The binder, a nanobody, covers a mostly helical surface of an archaeal MIP18 family-like domain-containing protein. Methionines and leucines lie there beside glutamines and arginines, and neighboring loops add prolines, a phenylalanine and a glutamate.

Target: MSLDKKDVMRVLENVYDPEYPASIVEMGMVDEDSVEVGDGEVKVQFKPTTPFCPMGGLIGVLIRYALEKALNVKAEVRVKPGTHLNEAMVNTMINDEAQYKRVLGQLSDMGMLERCVKVK

Starting binder: EVQLVESGGRLVRTGGSLRLSCAASGSIRSIFFLGWFRQAPGKEREVVALILVVLGPAWHADFVKGRFTISRDNAKNTVYLQMNSLKPEDTAVYYCAALDLRTVRWYWGQGTQVTVSS

Computed backbone of the complex, before any changes:
Amino acid sequence: MSLDKKDVMRVLENVYDPEYPASIVEMGMVDEDSVEVGDGEVKVQFKPTTPFCPMGGLIGVLIRYALEKALNVKAEVRVKPGTHLNEAMVNTMINDEAQYKRVLGQLSDMGMLERCVKVK
Amino acid sequence: EVQLVESGGRLVRTGGSLRLSCAASGSIRSIFFLGWFRQAPGKEREVVALILVVLGPAWHADFVKGRFTISRDNAKNTVYLQMNSLKPEDTAVYYCAALDLRTVRWYWGQGTQVTVSS
């Protein structure tokens, strides 16, 4: 329970963009200023590489999966406000439990979780 | 791999309507997004509308909201773009596109030209 932002950032360094062979931290999509750590809970805002990025929802699901698996916390992951043209759709995909589970299931079936999330 | 074949692009007058079709075949089980992009001369390709296949809801770009509607016929593996109230700035090559989660690649059709005259 002594999590801090650096623990979160270490997990995020091991989340990789599905299209580019680079971590989302290397790509500038997240930084420490975008992370909040609370009691058993982590909040992360991420910035997609363009104002409309079709991959934004996938990236958000990957972030949530990585944080909850590695840190055993509740993770709230959202697109940084004002950086995506369809924030509501993306944030719902990540945070609505039924939608998250369906998307996560497809990503698992296709091997994307193993390819994009390298948590130790 | 998925193969995409567009049809329906033509010359129409401002205010007119047009329906584009895209037939998808091949490896369709791993498709995450299916929809339409467009590219006007000298501009970057931009997304017009997408269906999130596993969840079903459609998304439309703000510049076409209320005028364009994406729909899907699951029995035929076909996606449509109904284009109403067309404007000259809608002139572009329209591409059907699919994101395949297995390869993490976008696959594209050949494109279909839409030209909107004044």

All structures and outcomes here are computed, not measured: the effect of each replacement is inferred from how a model rates the predicted interface. Residues are numbered sequentially along each chain, without an antibody scheme. Each round is compared with the baseline, the best design so far.

## Round 1: F33Y and W106V

What do F33Y in CDR1 and W106V in CDR3 do together?

Prediction: The pair scores about level with the baseline and is not kept. Binder Val106 loses tryptophan's contact with target Pro54, while Tyr33 keeps its own and adds target Phe52. Gains and losses may offset each other.

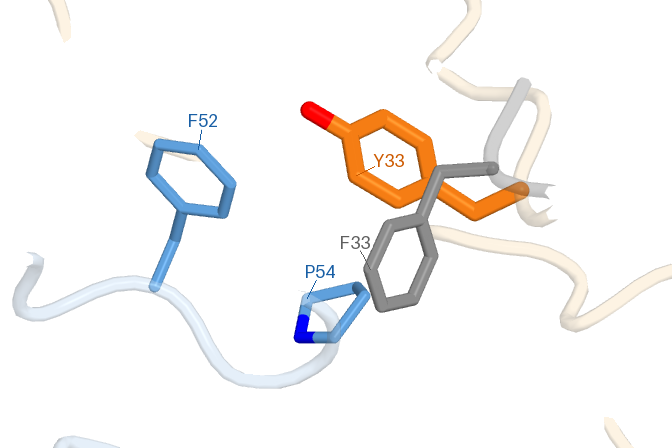
F33Y, with the old side chain gray, the new one orange, and target Phe52 and Pro54 blue. Only one of the repeated predictions is pictured each time, with dashes for its possible hydrogen bonds; the discussion ignores those that don't recur across predictions.

## Round 2: S30L and L99N

How does S30L in CDR1 fare with L99N in CDR3?

Prediction: This variant ranks far worse and is dropped. Binder Ser30 only grazes the target, whereas Leu99 rests against target Met55. A polar asparagine may suit that methionine poorly, but the variant cannot be placed reliably, and neither replacement is tested alone.

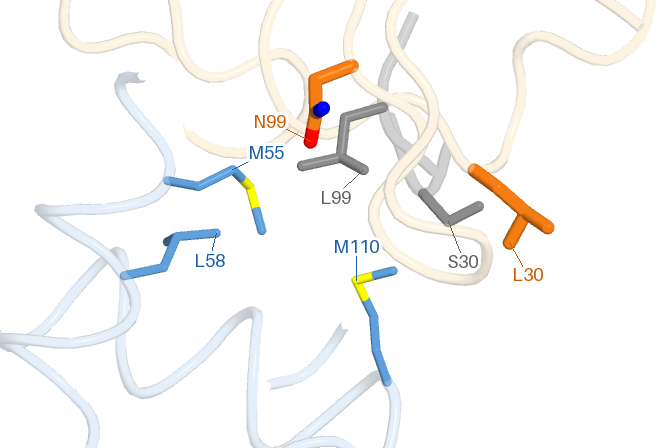
L99N and S30L, with target Met55, Leu58 and Met110.

## Round 3: V54I and V104T

What follows from V54I in CDR2 and V104T in CDR3?

Prediction: Predicted binding is improved, and both enter the baseline. Binder Ile54 still touches target Gln106 and adds packing and a backbone hydrogen bond with target Arg102. Binder Thr104 keeps target Pro18, trades Glu19 for Met112, and hydrogen-bonds to Arg115, which valine's side chain cannot do.

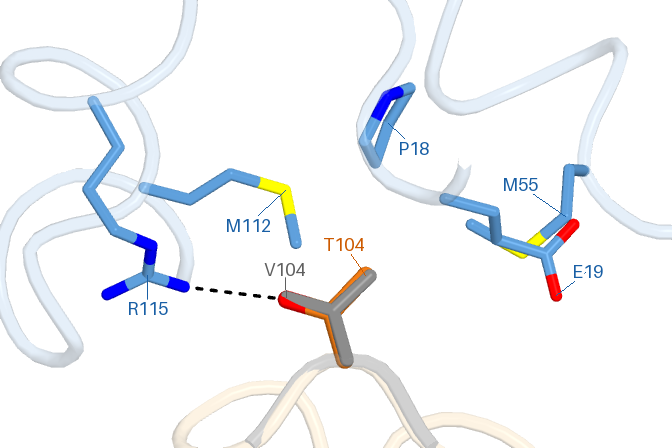
V104T among target Pro18, Glu19, Met112 and Arg115.

## Round 4: F33Y

What does F33Y do alone?

Prediction: Predicted binding is essentially unchanged, so the baseline stays. Either ring lies against target Pro54, and tyrosine's added hydrogen bond to that proline's backbone brings no evident benefit.

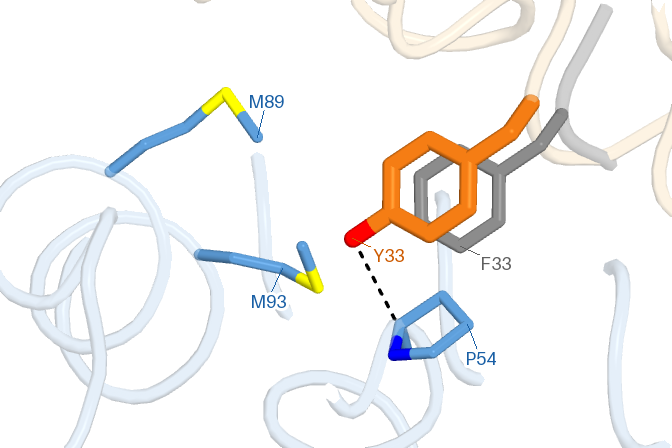
F33Y beside target Pro54, Met89 and Met93.

## Round 5: L50R and W106K

How does the interface respond to L50R in CDR2 with W106K?

Prediction: Predicted affinity falls sharply, and both are discarded. Binder Leu50 and Trp106 both contact target Pro54, but the variant has no dependable modelled arrangement. Two positive charges are probably a poor match for this nonpolar spot.

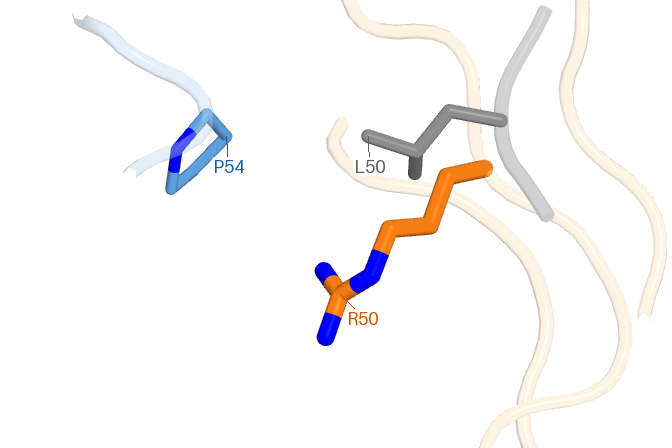
L50R near target Pro54.

## Round 6: S30A and T104V

What happens when S30A accompanies the reversal T104V?

Prediction: The pair scores below the baseline, which stands. Binder residue 30 touches target Met110 either way. Binder Val104 regains target Glu19 but gives up Met112 and the Arg115 hydrogen bond, making it the likelier cause.

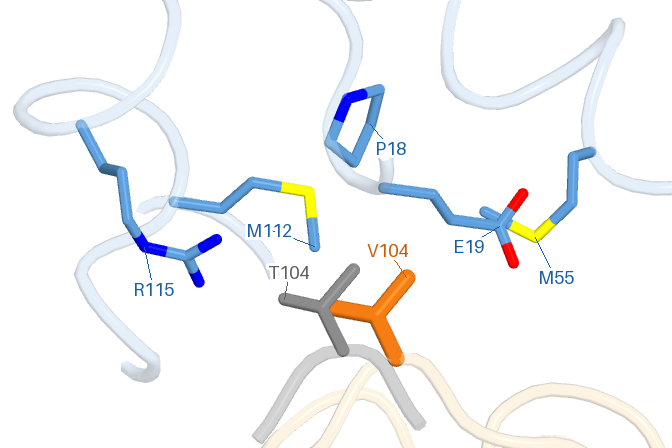
T104V with target Pro18, Glu19, Met112 and Arg115.

## Round 7: P57Q

Where does P57Q in CDR2 rank?

Prediction: It ranks far better and joins the baseline. Binder Pro57 has no lasting contact, whereas Gln57 hydrogen-bonds to Gln99 on a target helix. Binder Arg29 also gains a backbone hydrogen bond to target Gln106. The new amide may help, as may freeing the loop from proline's constraint.

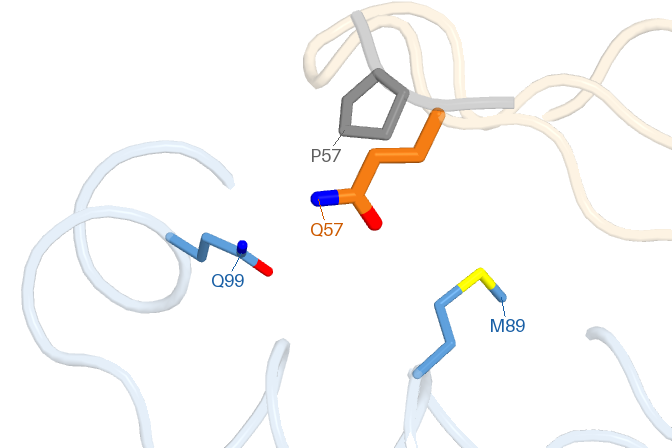
P57Q beside target Met89 and Gln99.

## Round 8: T104I

What is the effect of T104I?

Prediction: It is computed to be unfavorable, so threonine stays. Isoleucine preserves packing with target Pro18, Glu19 and Met112 but cannot hydrogen-bond to Arg115, and binder Ser30 loses target Met110. This partly charged site seems to prefer a small polar side chain.

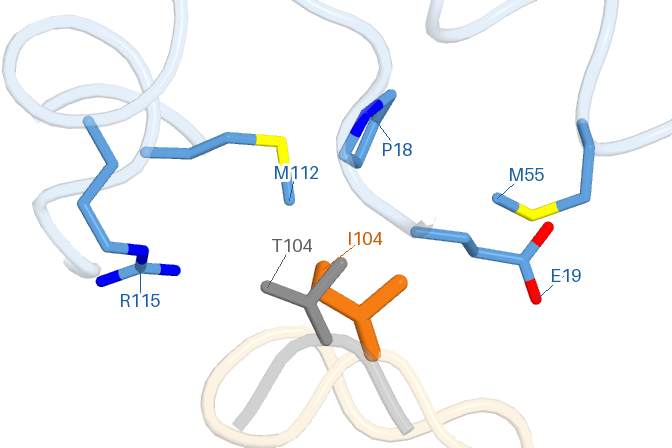
T104I among target Pro18, Glu19, Met112 and Arg115.

## Round 9: L99W

How does the larger side chain of L99W fare?

Prediction: It ranks about the same and is not adopted. Beyond leucine's partner, target Met55, tryptophan reaches Pro18, Leu58 and Met112 and hydrogen-bonds to Glu19. Losses elsewhere, including binder Arg29's bond to target Gln106, may cancel the gains.

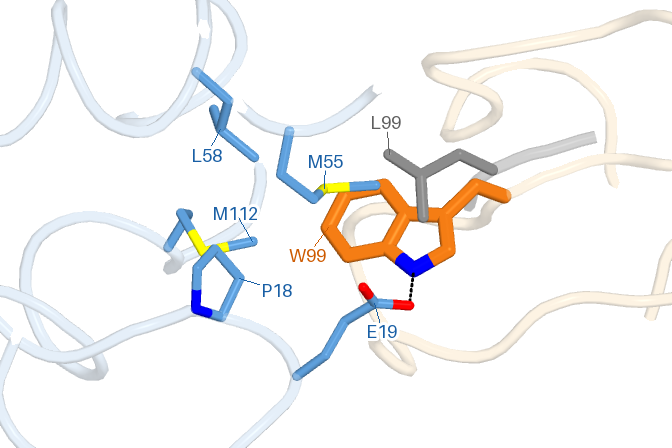
L99W with target Pro18, Glu19, Met55, Leu58 and Met112.

## Round 10: T104L and W106N

What comes of pairing T104L with W106N?

Prediction: Predicted binding is greatly reduced, and neither is kept. Binder Leu104 loses target Glu19 and the Arg115 hydrogen bond. Binder Asn106 loses tryptophan's packing against target Pro54 and its hydrogen bond to Glu19. Both losses may contribute.

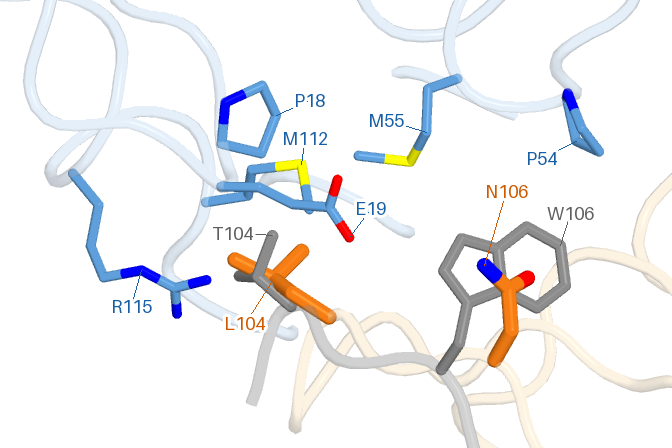
T104L and W106N with target Pro18, Glu19, Pro54 and Arg115.

## Round 11: A58G

What does A58G in CDR2 change?

Prediction: Predicted affinity holds about steady, and alanine remains. Either residue merely brushes target Met89, so the methyl group probably adds little.

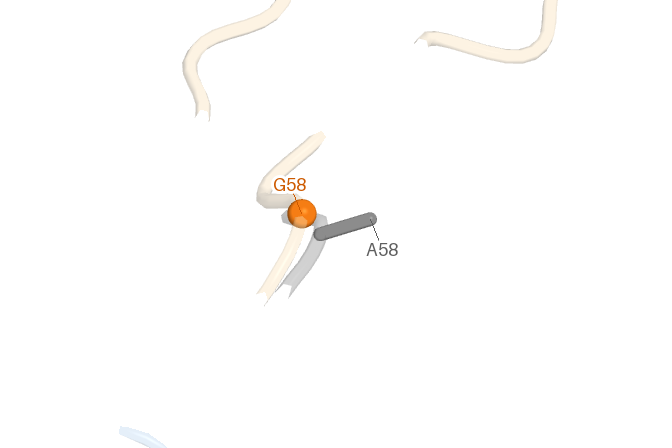
A58G, with no target residue close enough to draw.

## Round 12: F33Y

How does F33Y fare with binder Gln57 in place?

Prediction: It again scores near the baseline and is left out. Tyrosine hydrogen-bonds to the backbone of target Pro54, while binder Thr104 loses its bond to target Arg115. That bond alone may therefore not explain threonine's advantage.

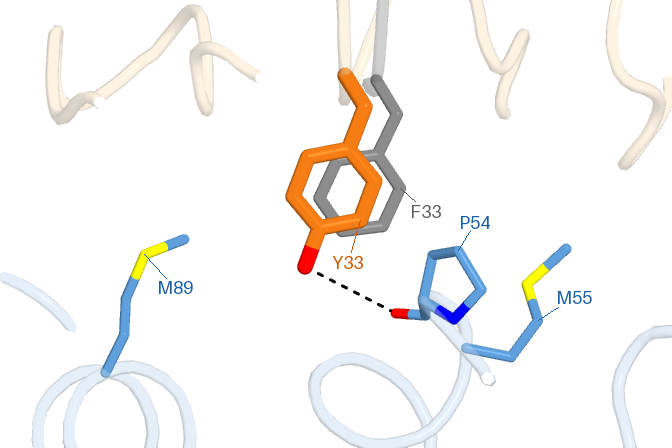
F33Y near target Pro54, Met55 and Met89.

## Round 13: L52I

What results from the isomer swap L52I in CDR2?

Prediction: Predicted affinity rises, and Ile52 enters the baseline. Both isomers touch target Met93. Binder Leu55 now reaches Met93 too, while binder Leu50 loses target Pro54. A better local fit is plausible, though the contacts do not settle it.

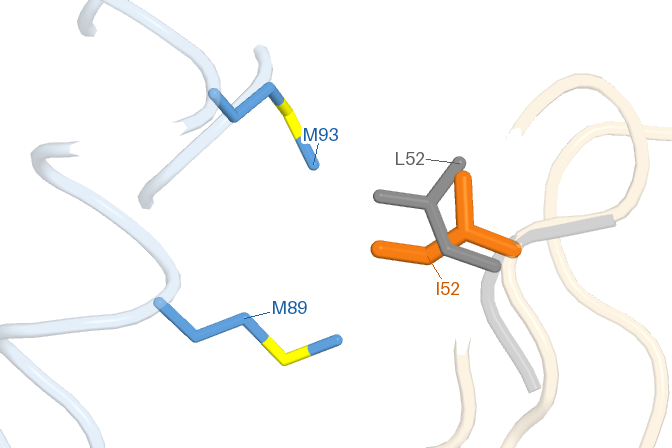
L52I beside target Met89 and Met93.

## Round 14: Q57F and L101T

How do Q57F and, in CDR3, L101T perform together?

Prediction: They rank worse and are set aside. Binder Phe57 touches target Gln99 without glutamine's hydrogen bond. Binder Thr101 keeps most of leucine's partners and hydrogen-bonds to target Gln106, but offers less nonpolar surface to Leu107, Met110 and Met112. Either could be responsible.

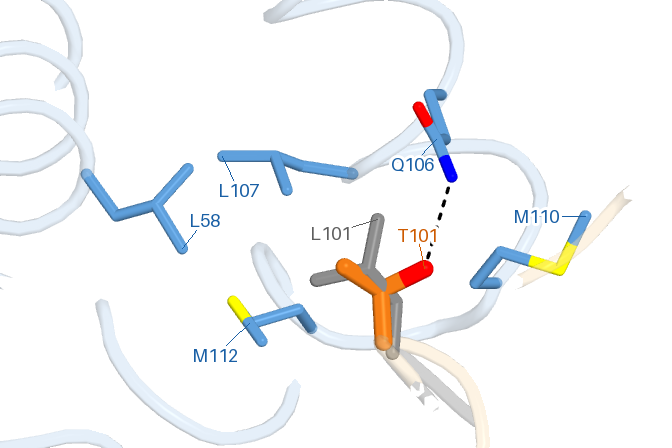
L101T among target Gln106, Leu107, Met110 and Met112.

## Round 15: I54D and W59Q

What do I54D and W59Q, both in CDR2, produce?

Prediction: Predicted binding is reduced, so the baseline holds. Binder Asp54 forms a salt bridge with target Arg102, but binder Gln59 loses target Phe52 while keeping Asn86 and Met89. Backbone hydrogen bonds from binder Arg29 and Ile31 to target Gln106 also vanish. The charge pair apparently cannot compensate.

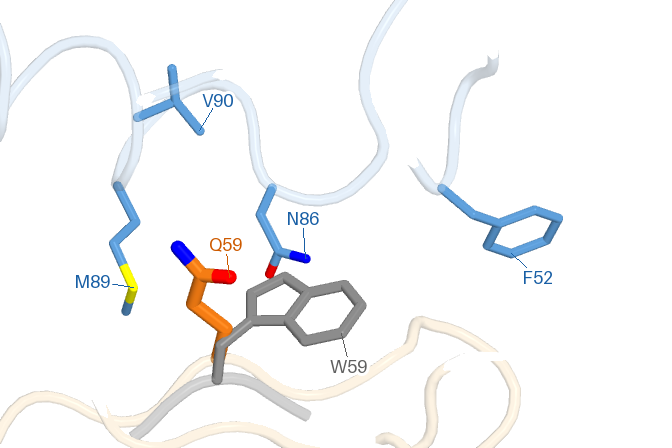
W59Q with target Phe52, Asn86 and Met89.

## Round 16: L55Y and R102W

Where does L55Y in CDR2 with R102W in CDR3 land?

Prediction: The pair scores far below the baseline and is rejected. Binder Tyr55 hydrogen-bonds to target Gln99 but loses leucine's contacts with Met93 and Val103. Binder Trp102 retains a backbone bond to target Arg115 and adds Met110. The lost nonpolar packing may matter, as may lost CDR1 backbone bonds to target Gln106.

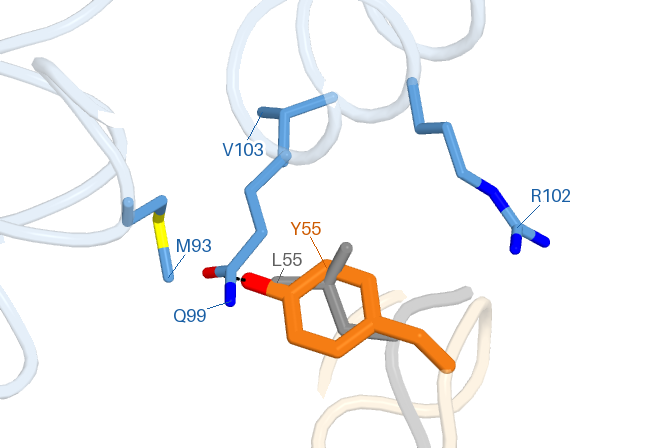
L55Y with target Met93, Gln99, Arg102 and Val103.

## Round 17: I54V

What does the reversal I54V do?

Prediction: It is computed to be roughly neutral, and isoleucine stays. Valine keeps target Arg102 and trades Gln106 for Val103. The tie suggests that V104T mattered more in round 3. Binder Gln57 also loses its bond to target Gln99, so that bond may be only part of the benefit of P57Q.

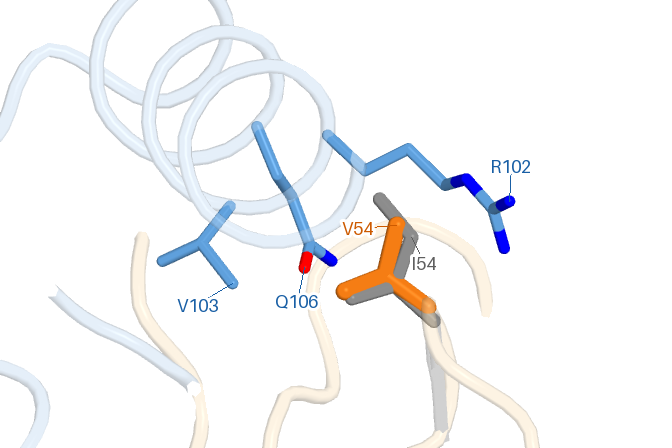
I54V beside target Arg102, Val103 and Gln106.

## What the target wants

The best design comes from round 13. It carries L52I, V54I, P57Q and V104T, ranks far better than the start, and has a confidently predicted interface.

Final binder: EVQLVESGGRLVRTGGSLRLSCAASGSIRSIFFLGWFRQAPGKEREVVALIIVILGQAWHADFVKGRFTISRDNAKNTVYLQMNSLKPEDTAVYYCAALDLRTTRWYWGQGTQVTVSS

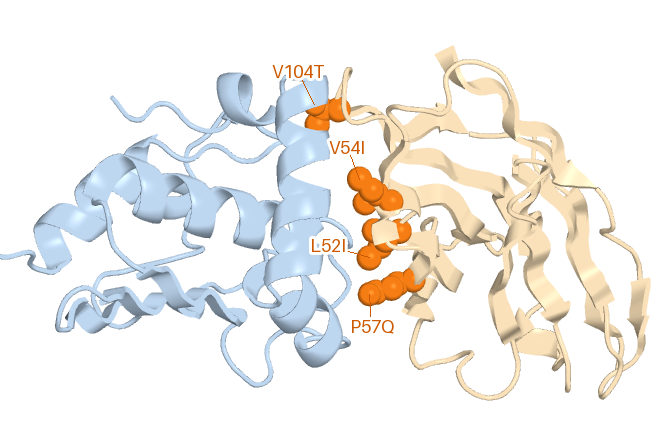
The final complex, with the target pale blue, the binder pale orange and side chains that differ from the start as orange spheres.

The predictions favor nonpolar packing supported by well-placed polar groups. Binder Phe32, Ile52 and Leu55 gather around target Met93, with isoleucine preferred over leucine at 52. Binder Phe33 and Trp106 cover target Pro54, binder Trp59 meets target Phe52 and Met89, and binder Leu101 lies against target Leu107, Met110 and Met112.

Among the binder's polar positions, the predictions favor glutamine at 57, facing target Gln99, and threonine at 104, facing target Arg115. Backbone hydrogen bonds also link CDR1 to target Gln106 and CDR3 to target Arg115. The binder tolerates Tyr33, Val54, Gly58 and Trp99 without gain, so extra contacts alone need not raise the ranking.

The predictions discourage purely nonpolar side chains at binder position 104. They also caution against making the hydrophobic contact residues polar or charged, although that evidence comes from paired replacements.